# Editing a nanobody against a Xanthomonadaceae protein-tyrosine-phosphatase

## The starting design

The starting design was a 112-residue nanobody (VHH), modelled against loops on the surface of a protein-tyrosine-phosphatase from Xanthomonadaceae. All structures and outcomes described here were computed from predictions of the interface, and none was measured.

Target sequence: MTHRLLIVCKGNICRSPMAEAIVRARLLRPGMQVASAGLAAMRGFPIDPKAQAALAAHGYDGSDHIARQATKVLMQQSDLVLAMEQRQVAAVLALCPTLRGRVCMLSHWQDGSDIEDPYGRDQRAFDIAFERIESCIRDWRTKL

Starting nanobody: EVQLVESGGGLVQAGGSLRLSCVASGITISTNPMAWYRQPPGNERDWVATITPKRPFYADSVKGRFTVSRDNAKNTLYLQMNSLEPEDTATYYCWDPKSKIWGQGTLVTVSS

Residues are numbered sequentially along each chain, without an antibody numbering scheme.

The nanobody sat across two stretches of the target, one running from R43 through G44 and F45 to P46, the other including D64 and I66. In the binder's framework, D46 formed a salt bridge with target R43. Binder Y37 hydrogen-bonded to the backbone of that arginine and rested against target F45, while binder W47 lay across target R43, G44 and I66.

From CDR2, T50 made a hydrogen bond to the backbone of target G44, and T50, T52 and F57 gathered around target I66. Target D64 received a hydrogen bond from binder T52, a packing contact from K54 and a salt bridge from R55. Binder P33 in CDR1 and P97 in CDR3 both touched target P46, and W95, also in CDR3, leaned on target F45.

Each round was compared with the best design up to that point, called the reference.

## Round 1: T50->I + F57->Y

T50->I + F57->Y came out behind the starting design in the prediction. Both original binder residues had touched target I66, and T50 had also bonded to the backbone of target G44. The variant could not be placed reliably on the target, so its contacts were unknown.

Isoleucine keeps threonine's branched shape but lacks its hydroxyl, whereas tyrosine adds a hydroxyl to a ring that had served as a nonpolar contact. Either change could have been responsible, and neither was kept.

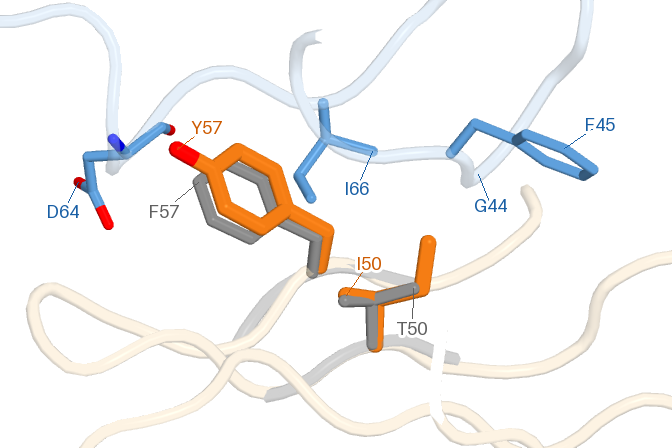
T50->I + F57->Y laid onto the reference pose, with old side chains in gray, new ones in orange, and target G44, F45, D64 and I66 in blue. Only one of the repeated predictions is pictured each time, with dashes for its possible hydrogen bonds; some don't hold up in repeat predictions, and the text doesn't count them.

## Round 2: R55->Y + W95->I

With R55->Y + W95->I, predicted affinity rose sharply. At binder position 55, the salt bridge to target D64 gave way to a tyrosine resting against the same aspartate. At position 95, tryptophan had packed against target F45, which the smaller isoleucine only grazed. Elsewhere in CDR3, P97 gained contact with target F45, and K100 formed a hydrogen bond to target Y119.

Removing the bulky indole may have let CDR3 settle better around the target's phenylalanine. An exposed salt bridge can also be worth little, since water solvates both charges well. The edits came together, so neither could be credited alone, and both were carried into the new reference.

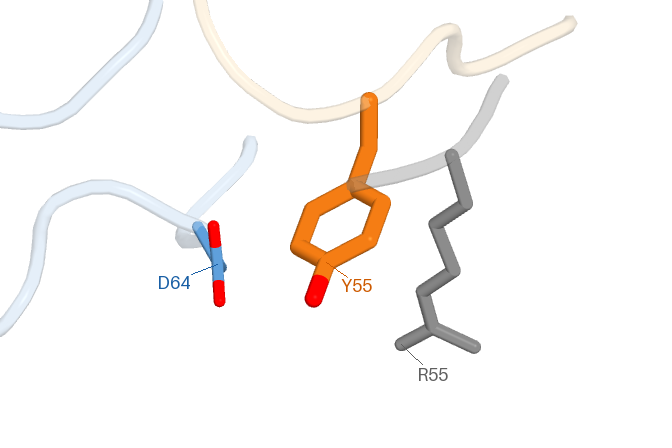
The binder edit R55->Y beside target D64.

## Round 3: Y55->W + F57->S

The pair Y55->W + F57->S was expected to hurt binding. Binder W55 lay against target D64 as the tyrosine had, and S57 still reached target I66. Binder K54 gained both packing and a salt bridge with target D64.

The contacts alone did not explain the decline. One possibility was that serine covered much less of the target's isoleucine than a phenyl ring had, although the larger ring at position 55 might also have fitted less well. The reference kept Y55 and F57.

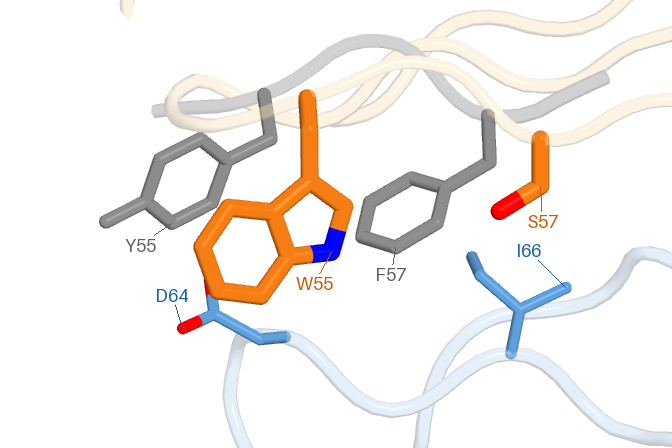
Y55->W + F57->S, shown with target D64 and I66.

## Round 4: T50->R + Y55->D

Predicted affinity fell steeply with T50->R + Y55->D. In the reference, binder T50 linked target G44 and I66, and Y55 lay against target D64. No dependable binding arrangement emerged for the variant.

Arginine put a long, charged chain where a short one had fitted between the target's loops, and aspartate would have brought a negative charge close to target D64. Both were plausible liabilities that this round could not separate. The edits were dropped.

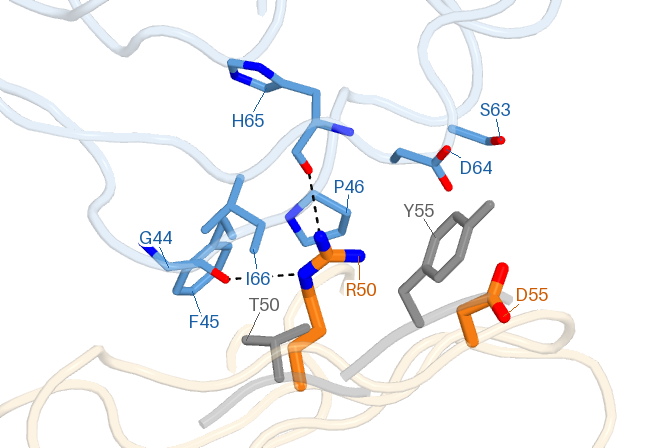
T50->R + Y55->D among target residues G44 to P46 and S63 to I66.

## Round 5: P33->L + K100->R

P33->L + K100->R was predicted to diminish binding greatly. Binder P33 had rested on target P46 and binder K100 had bonded to target Y119, but the variant's position was too uncertain to show what became of either contact.

Leucine is bulkier than proline and releases its constraint on the backbone. Arginine preserves lysine's charge but changes its hydrogen-bonding geometry. The loss could not be assigned to one edit, and the reference stayed as it was.

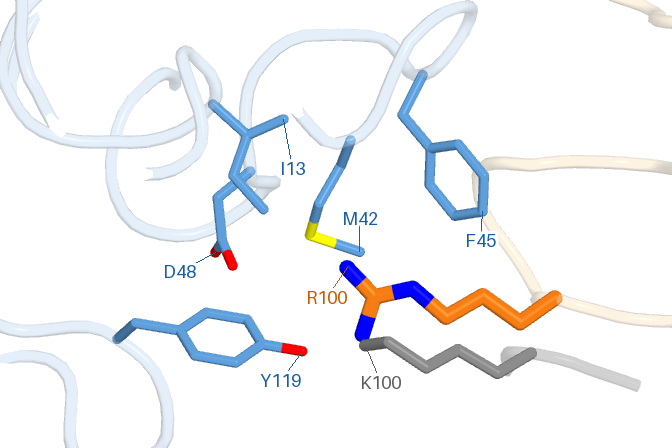
The binder edit K100->R, with target Y119, F45, M42, D48 and I13.

## Round 6: P97->G

The single edit P97->G came out far behind in the prediction. The binder's proline had touched target F45 and P46, and with glycine there was no trustworthy placement of the nanobody.

Glycine offers no side chain to those two rings and makes a loop much more flexible. Lost nonpolar surface, a looser CDR3 or both probably accounted for the result. The edit was discarded.

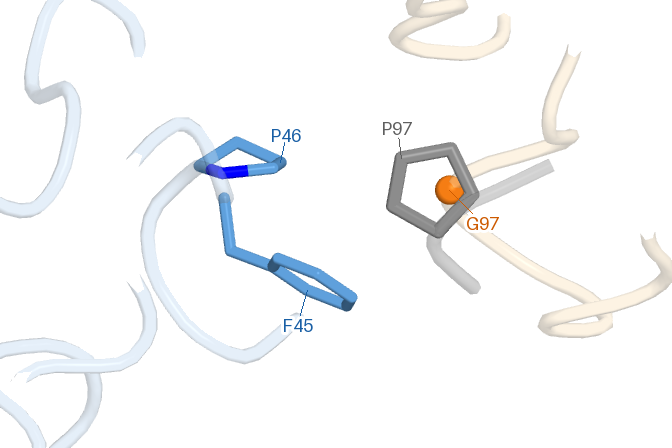
P97->G laid onto the reference pose, next to target F45 and P46.

## Round 7: P97->F

P97->F was predicted to boost binding. Binder F97 contacted target F45 and P46, the same partners the proline had, while the hydrogen bond from binder K100 to target Y119 disappeared.

A phenyl ring offers a broad nonpolar face, which suits both another aromatic ring and a proline. Better packing on this patch seemed to outweigh the lost hydrogen bond and any rigidity that proline had supplied. F97 joined Y55 and I95 in the reference.

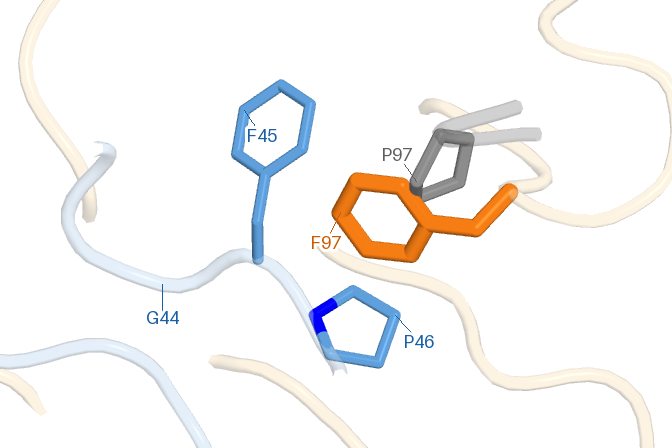
P97->F, shown with target G44, F45 and P46.

## Round 8: P33->I + K54->E

P33->I + K54->E was expected to hurt binding badly. Binder I33 maintained the contact with target P46. Binder K54 had packed against target D64 and made a backbone hydrogen bond to it, whereas E54 placed its own negative charge near that aspartate. The binder also lost the contact of Y55 with target D64 and that of W47 with target I66.

Repulsion between the carboxylates was a likely cause, and could have pushed neighbouring parts of the binder away. A contribution from the CDR1 edit could not be excluded. Neither edit was carried forward.

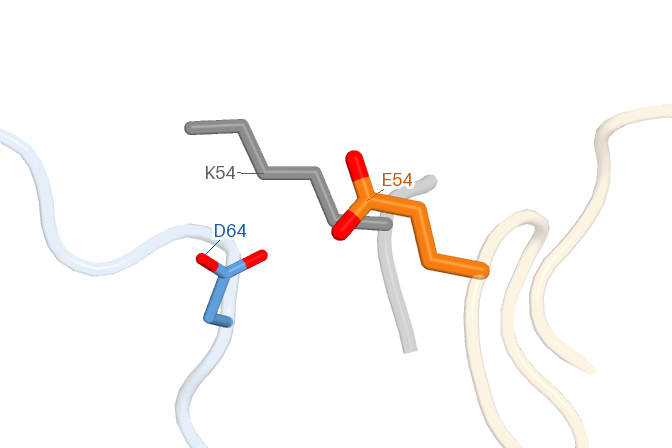
The binder edit K54->E beside target D64.

## Round 9: T52->N + F97->P

For T52->N + F97->P, predicted affinity fell a long way. Binder T52 had hydrogen-bonded to target D64 while touching both it and target I66, and binder F97 had covered target F45 and P46. The variant gave no reliable model of the complex.

Restoring proline undid round 7, which left the round 2 design with T52->N as its only difference. That earlier design had a defined interface, so the uncertain placement pointed to the asparagine. It can form hydrogen bonds, but its different reach and lack of a methyl group may have suited this spot poorly. The reference retained T52 and F97.

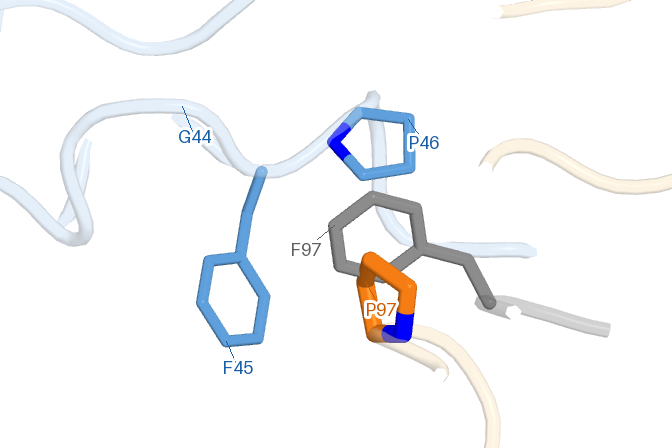
The binder edit F97->P, with target G44, F45 and P46.

## Round 10: T50->N

T50->N came out far behind the reference in the prediction. Binder T50 had bonded to the backbone of target G44 and touched target I66, but no contacts could be assigned with confidence to the variant.

A backbone partner has little freedom to adjust, so a hydrogen bond to it depends on close positioning. Asparagine's polar atoms lie farther out than threonine's hydroxyl, which suggested that polarity alone was insufficient here. The edit was not kept.

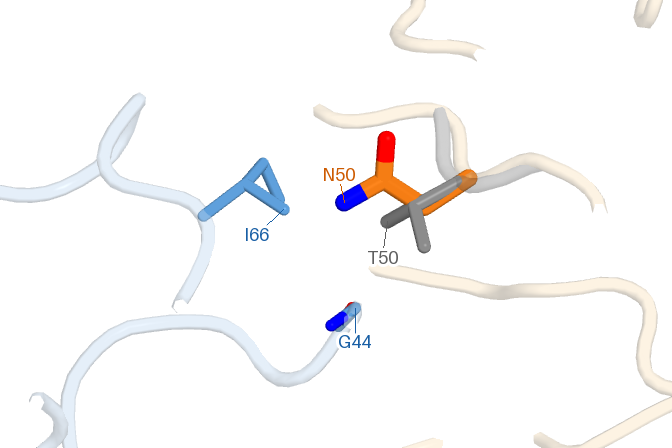
T50->N laid onto the reference pose, with target G44 and I66.

## Round 11: T50->M

T50->M was predicted to diminish binding severely. The binder's defined contacts with target G44 and I66 gave way to an unresolved arrangement.

Methionine could in principle pack against an isoleucine, but it is longer than threonine and has no hydroxyl to offer the backbone. A flexible nonpolar chain was apparently no substitute either, and the reference was unchanged.

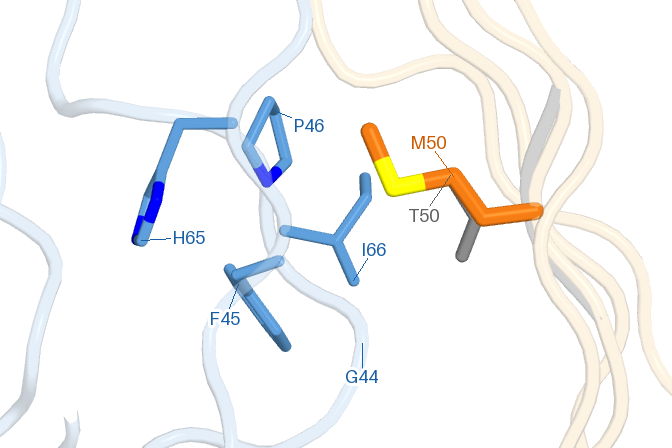
T50->M superimposed on the reference pose, near target G44, F45, P46, H65 and I66.

## Round 12: T50->D

With T50->D, predicted affinity fell heavily. The nanobody's placement was again doubtful, leaving no evidence that aspartate could take over the contacts with target G44 and I66.

Aspartate is short, but its charge is costly to remove from water, especially beside a hydrocarbon side chain. When ionized, it also cannot donate a hydrogen bond as threonine can. Either property might have mattered, and binder T50 stayed.

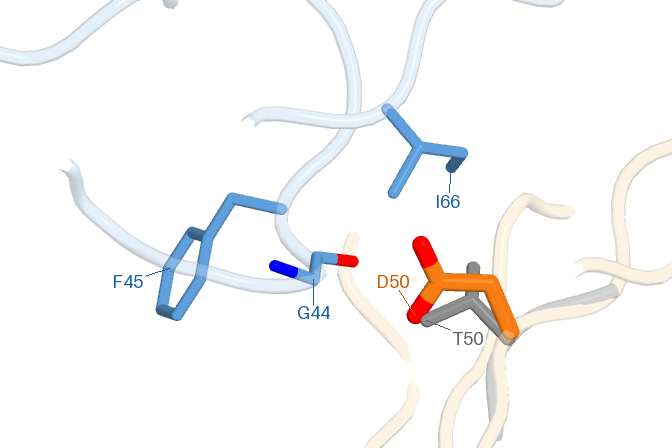
T50->D laid onto the reference pose, beside target G44, F45 and I66.

## Round 13: T50->F

T50->F was expected to hurt binding considerably. The prediction did not settle on a credible complex in which to follow the former contacts with target G44 and I66.

A rigid phenyl ring was probably too large for the space, and it could not replace the hydroxyl. Taken together, the edits at binder position 50 suggested a need for small size, a well-placed hydrogen bond and some nonpolar surface, all in one side chain. The reference again kept threonine.

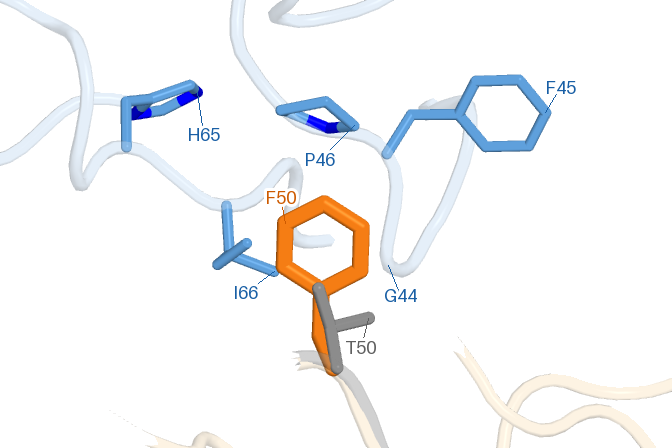
T50->F overlaid on the reference pose, with target G44, F45, P46, H65 and I66.

## Round 14: F97->Y

F97->Y came out far behind in the prediction. Binder Y97 preserved the packing against target F45 and P46 and added a hydrogen bond to the backbone of target G44. Binder K54 also gained a salt bridge with target D64.

These contacts did not account for so large a loss. Partly burying the hydroxyl may have cost more than its new bond returned, or it may have shifted the ring, but both ideas were conjecture. F97 was retained.

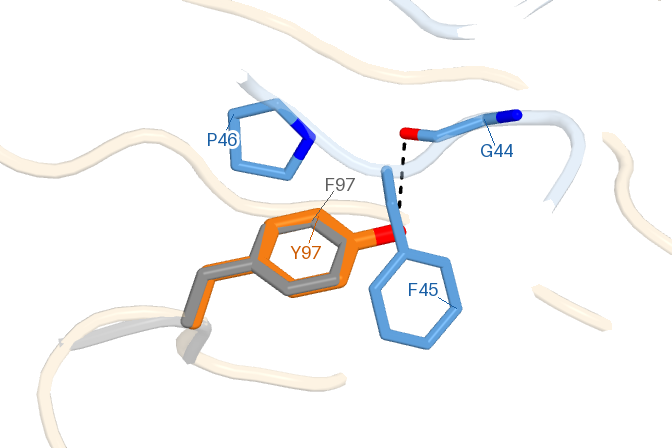
F97->Y, shown with target G44, F45 and P46.

## Round 15: P33->G

P33->G was predicted to diminish binding. The binder's proline had rested against target P46, whereas glycine made no consistent contact with the target.

The edit removed a small nonpolar contact and probably loosened CDR1. As the only edit made at position 33 on its own, it gave the clearest sign that this proline contributed. It was not adopted.

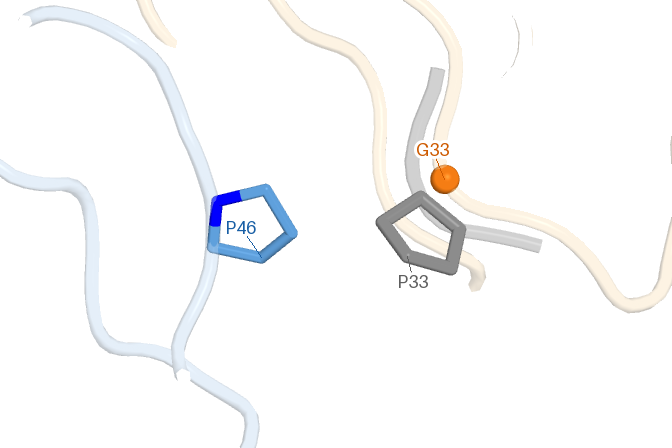
The binder edit P33->G beside target P46.

## The final design

The best design overall was the reference from round 7, carrying R55->Y + W95->I + P97->F. It came out far ahead of the starting nanobody in the prediction, and its interface was modelled with moderate confidence.

Final nanobody: EVQLVESGGGLVQAGGSLRLSCVASGITISTNPMAWYRQPPGNERDWVATITPKYPFYADSVKGRFTVSRDNAKNTLYLQMNSLEPEDTATYYCIDFKSKIWGQGTLVTVSS

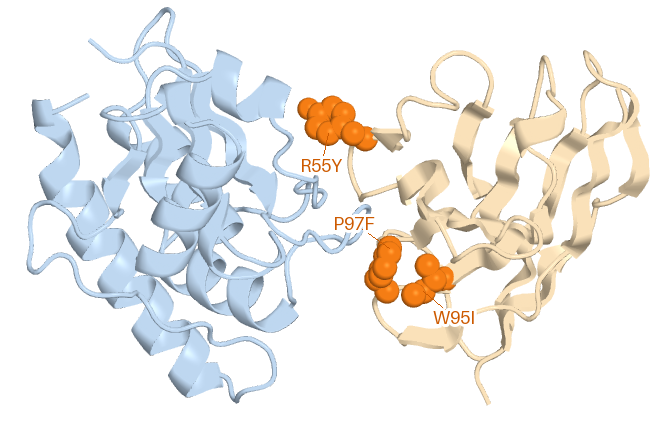
The whole final complex, with the target in pale blue, the binder in pale orange and the side chains changed by R55->Y + W95->I + P97->F as orange spheres.

## What this target wants from a binder

The predictions favored nonpolar cover over target F45, P46 and I66, combined with closely placed hydrogen bonds to the loop backbone and to target D64. Binder Y37, D46 and W47 held the region around target R43 in both the starting and final models, with aromatic packing and a complementary charge. They were never edited, so their importance was untested.

In CDR2, the predictions favored threonine at position 50, where it bonded to target G44 and touched target I66. Every replacement there came out behind, whether polar, charged or hydrophobic. Threonine was also preferred to asparagine at position 52. The best model had binder K54 and Y55 against target D64 and binder F57 against target I66, although the evidence for these came only from paired edits. Both variants that put an acidic residue at position 54 or 55 came out far behind, making negative charge there a risk to avoid.

Over target F45 and P46, the predictions favored phenylalanine at binder position 97, ahead of proline and well ahead of glycine or tyrosine, with proline at position 33 adding contact to target P46. Glycine was unfavorable at both positions. Binder I95 arrived with Y55 in the largest predicted gain but was not among the final contacts, so a large ring at position 95 appeared unnecessary.

Extra polar contacts were a poor guide, since variants that gained a salt bridge to target D64 still fell behind, and both improvements gave up a polar interaction. The predictions favored keeping the small CDR2 threonines in place and fitting nonpolar surface closely around them.